Reshaping a nanobody interface against a Kordia DUF1508 protein

The target is a DUF1508 domain-containing protein from Kordia, possibly just one domain of it. Its binding site lies mostly on beta strands, where aromatic side chains sit among charged ones.

Target sequence: MKWKGNKKFKEFITEDGYHLKAEYFQESKYWWIVYKNGKVLYRATSDTEYASSLQTAQAKAQQRMIRHLKSSTS

Starting nanobody: QVQLQESGGGLVQAGGSLRLSCTTSGFTDDNYVLSWFRQAPGEEREFVGEIWAKDGFTRYADSVKGRFTISRDNAKNTFYLQMNSLKTEDTAVYYCARAGEPRINYNNLEKYDPWGQGTQVTVSS

In silico complex, binder last:
């Protein structure tokens, strides 16, 4: 599956219940969030977690999803 | 019917404090974000901050971070914007607005519904 959206917002949805969002917040800051089964799993919470570009925000969200996937595989 | 109404605006001297209220009615769940915006004459509406109803997470625009705080009182169905260390550039009409937290939505054109009517804040030097 591929990221969908526009210049200020992207989202990525998996069949196993992950929903990743990356979006413009304000000048030079892009926010990101990861949902699992409709609940927030991770989100940017501080200035050090915001991204400087949409692509970086997407990568940060993806990294968190992958980390969660690895921790929950048996 | 879902409604929002702001109150608490007024005239205040620079360096002063003011607390705005946003009274909610008709809300049936906690799957929303309550946001504060402001609009100065001749300018576009500017994001101030927000609170996520489900878990209380807040975030703020850089221009107000450290000076403004959003909180809620569930017993009164009211959200607050505490504004401290006010500056003349904080002069604006302040609005509260609701947005949903969609699980799947890559192109939602109506993010905020409803909006309050606005309350004027004027900061004099």
């Amino acid at each position: 599956m591929k990221w969908k959206g526009n210049k200020k917002f992207k989202e990525f949805i998996t069949e196993d219940g992950y929903h990743l969002k990356a979006e413009y917040f304000q000048e030079s800051k892009y926010w990101w969030i990861v949902y699992k089964n409709g609940k927030v799993l991770y989100r940017a919470t501080s200035d050090t977690e915001y991204a400087s570009s949409l692509q970086t925000a997407q990568a940060k969200a993806q990294q968190r999803m992958i980390r969660h996937l690895k921790s929950s595989t048996s | 019917q879902v409604q929002l109404q702001e109150s608490g605006g007024g005239l205040v001297q620079a360096g002063g404090s003011l607390r705005l209220s946003c009274t909610t009615s008709g809300f049936t769940d906690d799957n929303y974000v309550l946001s504060w915006f402001r609009q100065a004459p001749g300018e576009e509406r500017e994001f101030v901050g927000e609170i996520w109803a489900k878990d209380g997470f807040t975030r703020y625009a850089d221009s107000v971070k450290g000076r403004f705080t959003i909180s809620r009182d569930n017993a009164k169905n009211t959200f607050y914007l505490q504004m401290n260390s006010l500056k003349t550039e904080d002069t604006a009409v302040y609005y509260c607005a609701r947005a949903g937290e969609p699980r799947i939505n890559y192109n939602n054109l109506e993010k905020y519904d409803p909006w309050g009517q606005g309350t004027q804040v004027t900061v004099s030097s």

All structures and binding outcomes here are computed predictions, and none comes from an experiment. Residues are numbered sequentially along each chain, not by an antibody scheme.

At the start, the binder's CDR2 loop lays Trp52 against the target's Trp31 and Ile33, and Phe57 against its Trp31, Arg43 and Thr45. In the same loop, Arg59 forms a salt bridge with target Glu23 and leans on Phe25 and Trp31. Each candidate makes replacements in the best design so far, the template, and is compared with it.

When W52E, R59F and I104Y are introduced, the predicted complex is far weaker. No reliable pose emerges. Position 104, in CDR3, had no steady contact, so the loss of the Trp52 ring and the Arg59 salt bridge is the likelier cause, though the effects cannot be separated.

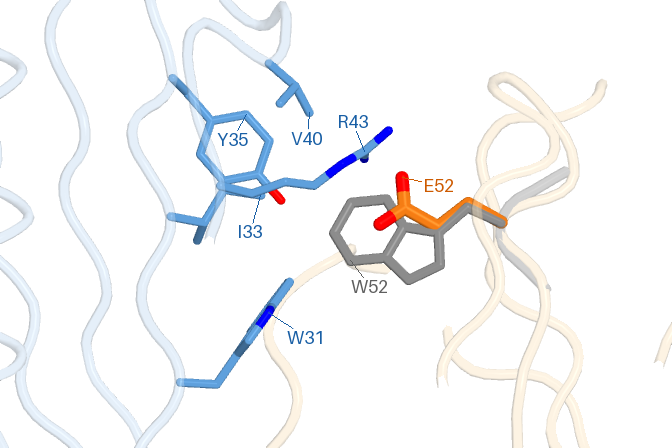
W52E laid onto the template's pose near target Trp31, Ile33 and Arg43, with the old side chain gray, the new one orange and target residues blue. Dashes in these pictures mark polar contacts in a single prediction; the text follows the consensus of the predictions, so the two can differ.

Here's my read on F57D with Y106I: probably a loss in predicted affinity. The binder cannot be placed with confidence. Tyr106, in CDR3, had no stable partner, while a small, charged aspartate seems a poor substitute for the Phe57 ring, even beside target Arg43.

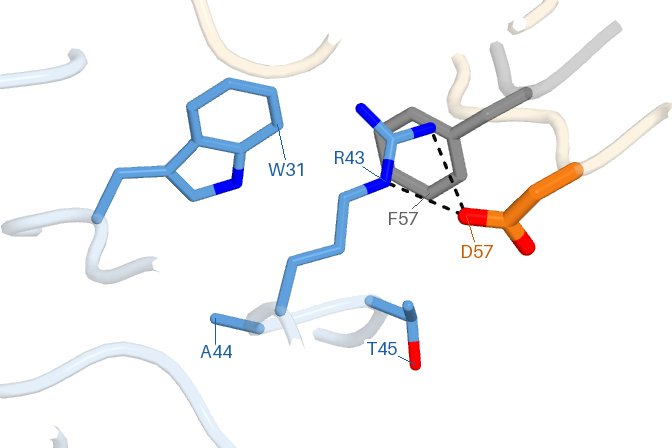
F57D beside target Trp31, Arg43 and Thr45.

Under the W52V and F57W variant, interaction with the target is expected to be strongly disfavoured. The pose is uncertain, but a bigger ring at binder position 57 apparently cannot make up for a smaller side chain at 52.

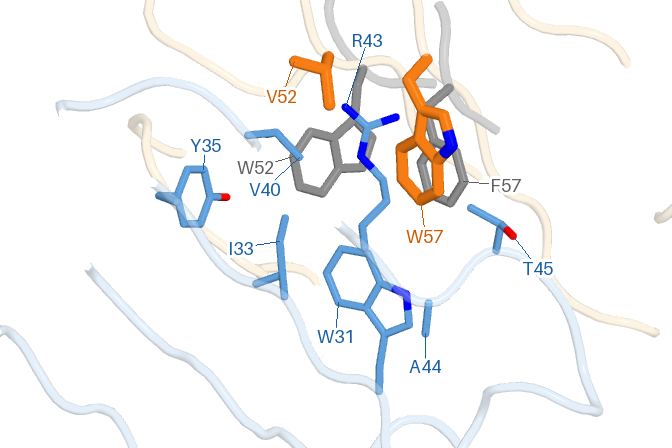
W52V and F57W near target Trp31, Ile33, Arg43 and Thr45.

When N105M and Y106I are introduced, the modelled complex is tighter. Met105 only grazes the target, as the asparagine did. Ile106, however, gains a backbone hydrogen bond to target Glu23 and rests against Phe25, suggesting that a compact hydrophobic residue helps CDR3 settle along this strand. Both replacements enter the template.

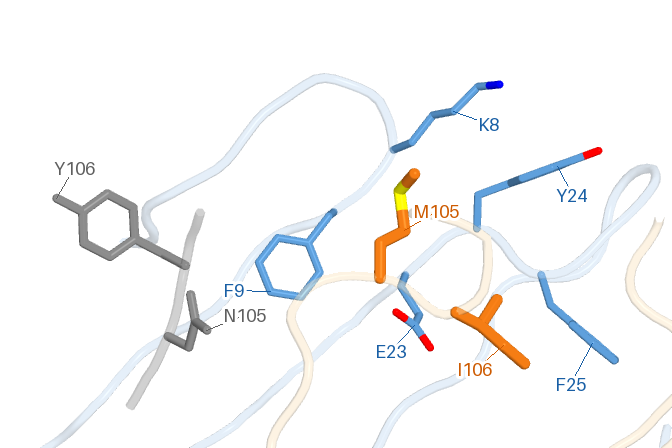
N105M and Y106I near target Phe9, Glu23 and Phe25, with the old binder laid onto the new pose.

My read on D55F, R59K and I106E: probably a large loss in predicted affinity. There is no dependable pose to inspect. The binder gives up Asp55, its salt bridge partner for target Arg43, shortens the basic side chain at 59, and puts an acid at 106, where target Glu23 could repel it.

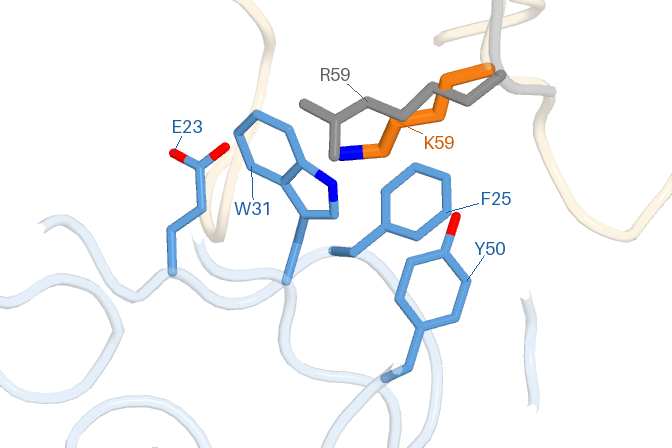
R59K laid onto the template's pose near target Glu23, Phe25 and Trp31.

Under the P102L variant, interaction is predicted to be favoured. The CDR3 proline lay against target His19 and Tyr35, whereas leucine touches Tyr35 and Gly38 and makes a backbone hydrogen bond to Lys21. Its neighbours Glu101 and Ile104 gain backbone bonds to target Tyr35 and Lys21, although Arg103 loses its own. Removing proline's rigid ring may let the loop fit the strands better. Leu102 joins the template.

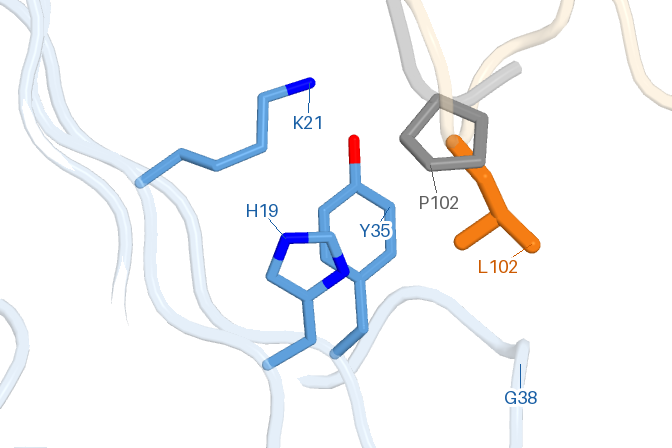
P102L among target His19, Lys21, Tyr35 and Gly38.

When R59Y, I106H and N107W go in, the computed complex is far weaker. Tyr59 hydrogen bonds to target Trp31, and His106 to Glu23. But the backbone bonds from binder positions 106 and 107 to Glu23 disappear, and Trp107 lies against target Lys8 and Phe9 instead. The new contacts seem not to repay the lost backbone pairing.

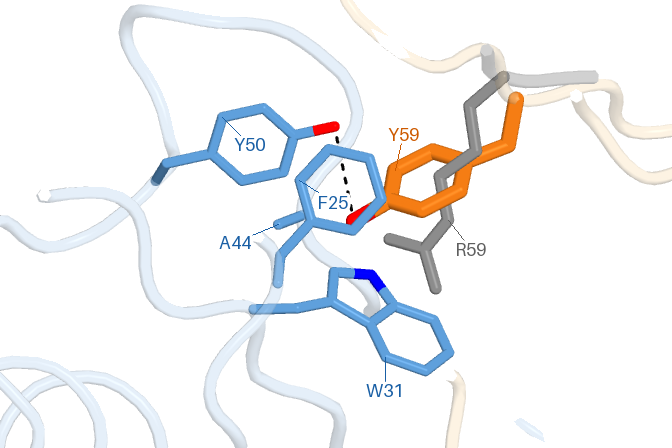
R59Y beside target Phe25, Trp31 and Tyr50.

I read E101P with M105G as a probable large drop in predicted affinity. Pro101 keeps the backbone bond to target Tyr35. Gly105 gains one to Glu23 but gives up methionine's contact with Phe9, and binder Ile104 loses its bond to Lys21. Lost packing and altered loop flexibility may both contribute.

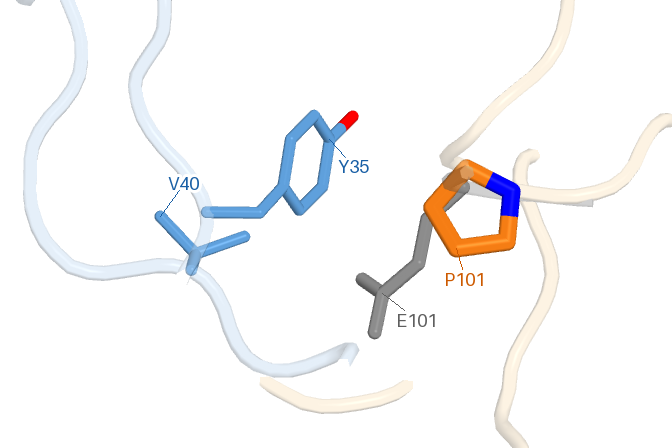
E101P near target Tyr35 and Val40.

With W52L and N107Q, interaction is expected to be heavily disfavoured, and no trustworthy pose results. Leucine offers target Trp31, Ile33 and Arg43 less surface than tryptophan, and the longer glutamine may misplace the amide that Asn107 presented to the backbone of target Tyr24.

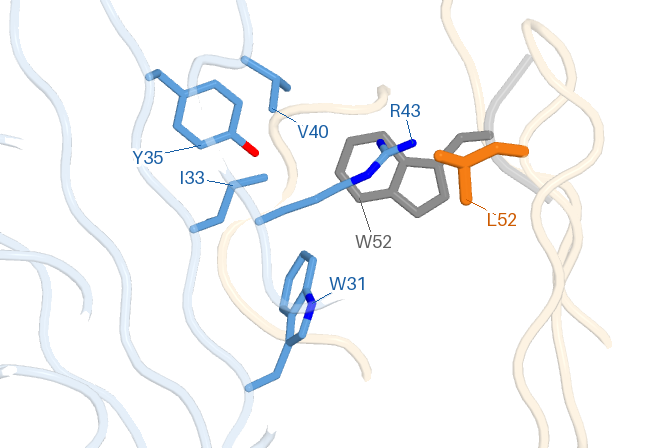
W52L near target Trp31, Ile33 and Arg43.

When L102G, M105G and N107G are introduced, the predicted complex is much weaker. Gly102 only brushes target Lys21 and Tyr35, Gly105 trades the Phe9 contact for a backbone bond to Glu23, and Gly107 holds nothing steadily. Binder Ile106 also loses its backbone bond. So much glycine probably leaves CDR3 too bare and mobile.

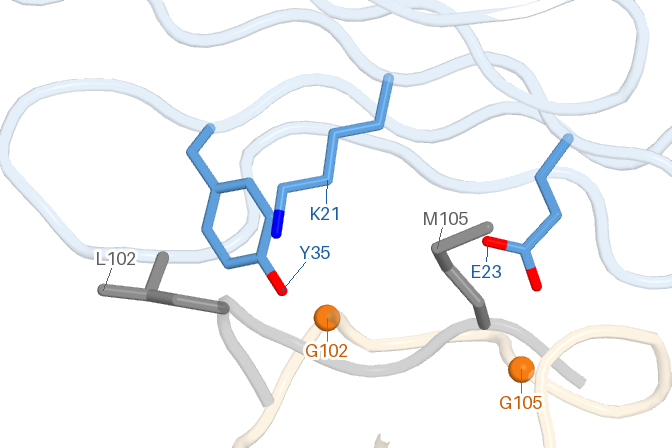
L102G and M105G near target Lys21, Glu23 and Tyr35, with the old binder laid onto the new pose.

Here's my read on L102Y with M105D: probably a loss in modelled affinity. Tyr102 retains leucine's contacts and adds a hydrogen bond to target His19. Asp105 still touches Phe9 but brings a negative charge close to target Glu23, which loses its backbone bond with binder Asn107. Repulsion plausibly outweighs the gain.

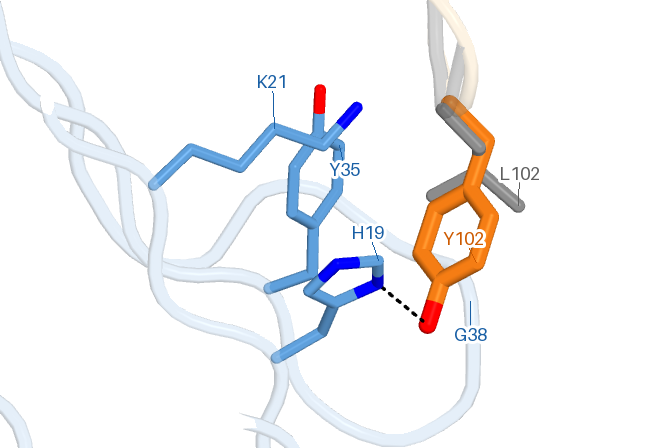
L102Y among target His19, Lys21, Tyr35 and Gly38.

Under W52F alone, interaction is predicted to be strongly disfavoured. Phenylalanine still meets target Trp31 and Ile33 but no longer reaches Arg43, and binder Tyr60 loses a backbone bond to Gln26. This patch appears to need the breadth of tryptophan's double ring.

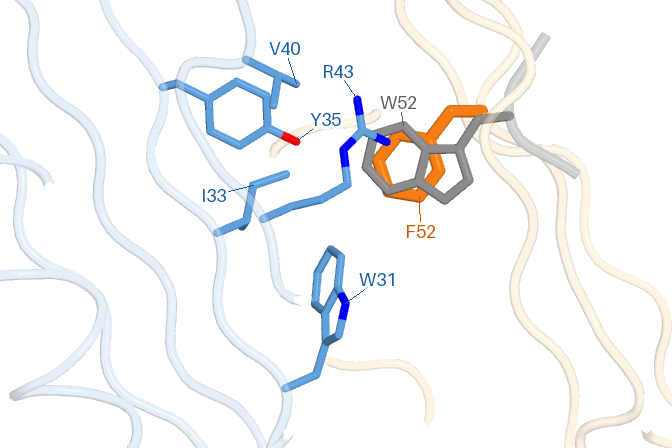
W52F beside target Trp31, Ile33 and Arg43.

When W52F comes with I104V, the modelled complex is weaker than the template's. Phe52 merely skims target Trp31, Tyr35 and Arg43. Val104 keeps the backbone bond to Lys21, while binder Leu102 loses its own. The contacts do not explain why this costs less than W52F alone.

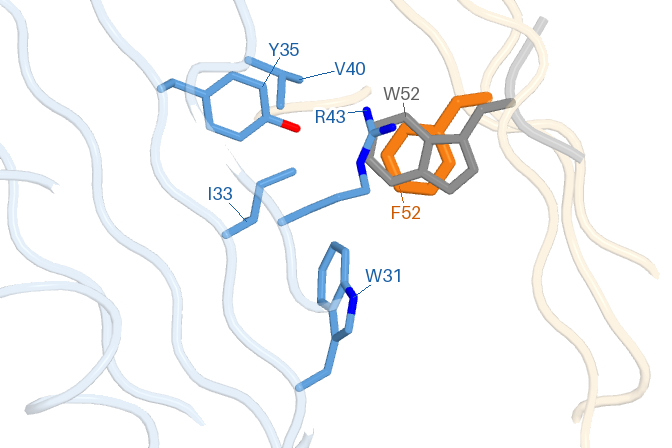
W52F near target Trp31, Tyr35 and Arg43.

My read on F57Q: predicted affinity probably falls. Phenylalanine sat against target Arg43 and Thr45, which glutamine hardly reaches. A flat ring likely covers the arginine side chain better than a flexible amide can.

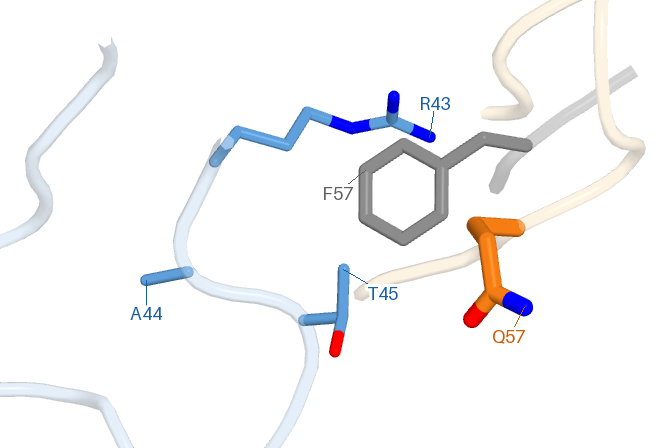
F57Q beside target Arg43, Ala44 and Thr45.

Under the R59W variant, interaction is expected to be sharply disfavoured, with no credible pose. In this template Arg59 lies along target Phe25 and Trp31 without its original salt bridge, so the trouble may be fitting a rigid, bulky ring where a slender chain lay.

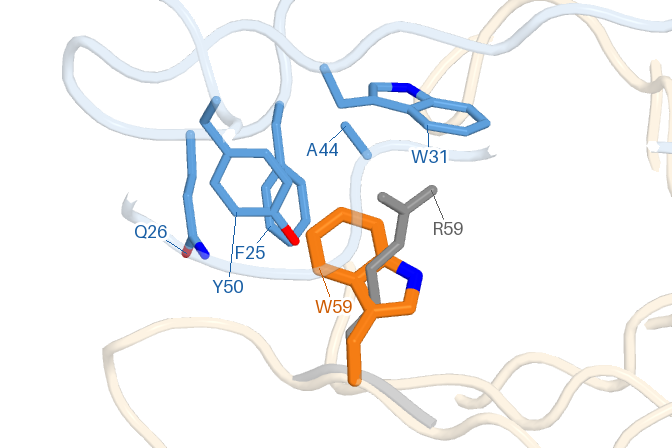
R59W laid onto the template's pose near target Phe25, Trp31 and Tyr50.

When E101I, I104V and N107H are introduced, the predicted complex is tighter. Ile101 keeps the backbone bond to target Tyr35 and adds side-chain packing there, while Val104 preserves the bond to Lys21. His107 exchanges asparagine's bonds to target Glu23 and Tyr24 for contact with Tyr24 and a hydrogen bond to the Phe25 backbone. Better coverage of the tyrosines may explain the gain, though no replacement is tested alone. All three enter the template.

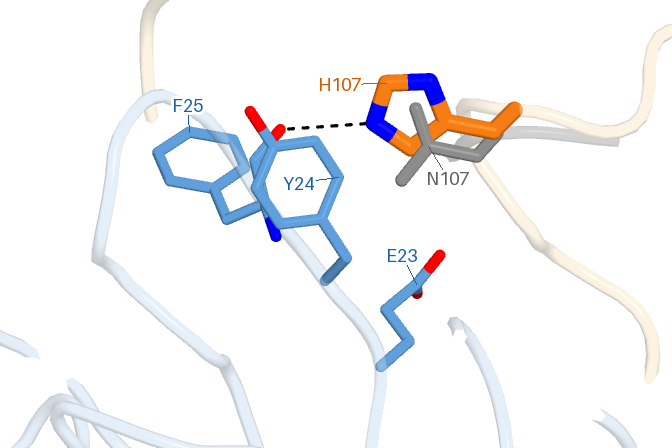
N107H beside target Glu23, Tyr24 and Phe25.

I read F57H, V104W and M105K as a probable large loss in computed affinity. His57 bonds to the backbone of target Thr45 but leaves Arg43. Trp104 reaches target Trp31 and Lys105 stays on Phe9, yet binder Leu102 loses its bond to Lys21. More polar residues at packing positions, or added bulk within CDR3, could be responsible.

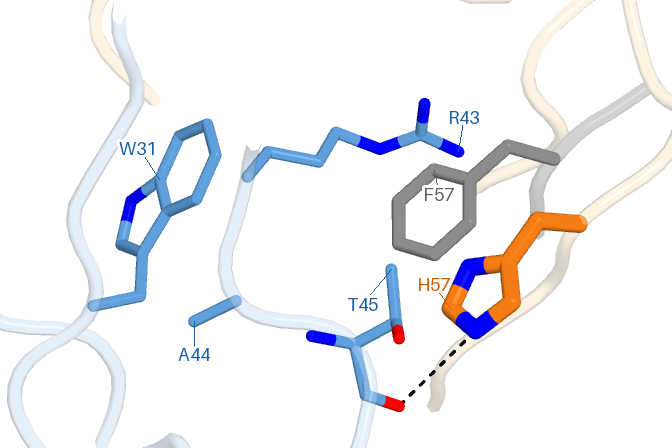
F57H near target Trp31, Arg43 and Thr45.

With R59F and M105H, interaction is predicted to be strongly disfavoured. Phe59 touches target Phe25 and Tyr50, and His105 adds a hydrogen bond to Glu23. However, binder positions 59 and 52 both lose hold of target Trp31, which may be the greater cost.

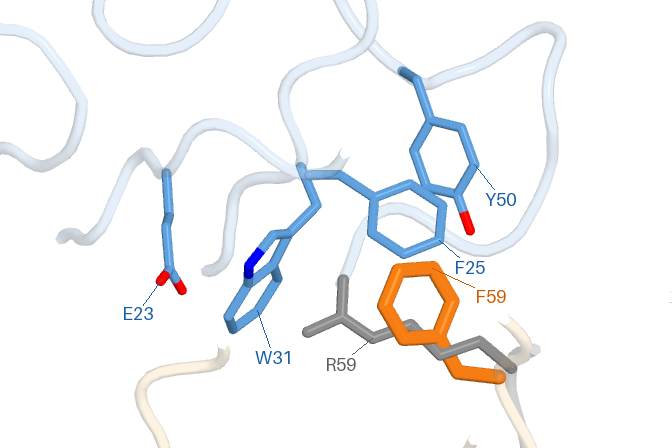
R59F among target Glu23, Phe25, Trp31 and Tyr50.

When I101L is introduced, the modelled complex is weaker. The backbone bond to target Tyr35 survives, but the packing against it goes. Since these side chains are the same size, isoleucine's branch near the backbone probably makes the difference.

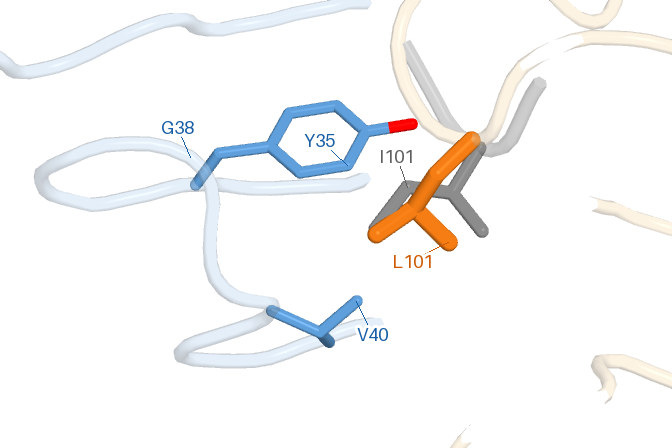
I101L near target Tyr35, Gly38 and Val40.

The best design of the series carries E101I, P102L, I104V, N105M, Y106I and N107H, all in CDR3. It is predicted to bind far better than the start, with a confidently modelled interface.

Final sequence: QVQLQESGGGLVQAGGSLRLSCTTSGFTDDNYVLSWFRQAPGEEREFVGEIWAKDGFTRYADSVKGRFTISRDNAKNTFYLQMNSLKTEDTAVYYCARAGILRVMIHNLEKYDPWGQGTQVTVSS

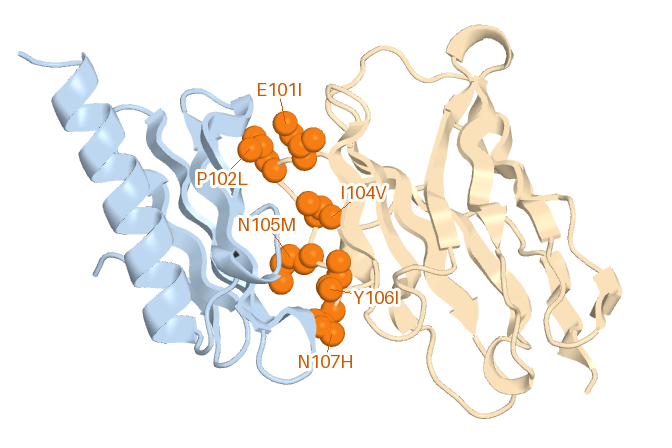
The whole final complex, with the target pale blue, the binder pale orange and side chains that differ from the start as orange spheres.

For this target, the predictions favour a CDR2 that keeps the broad Trp52 on target Trp31, Ile33 and Val40, the Phe57 ring on Arg43 and Thr45, and the long Arg59 across Phe25 and Trp31. Around these, binder Asp55, Asp62 and Lys65 form salt bridges with target Arg43, Lys29 and Asp47, and binder Phe47 touches Phe25, though none of these is tested alone.

In CDR3, they favour backbone hydrogen bonds to target Lys21, Glu23 and Tyr35, supported by mostly hydrophobic side chains. That means Ile101 and Leu102 on target Tyr35, a compact Val104, Met105 on target Phe9, Ile106 on Phe25 and His107 on Tyr24. They argue against shrinking Trp52, making position 57 polar, putting a ring at 59, adding acids near target Glu23, or stripping CDR3 down to glycine.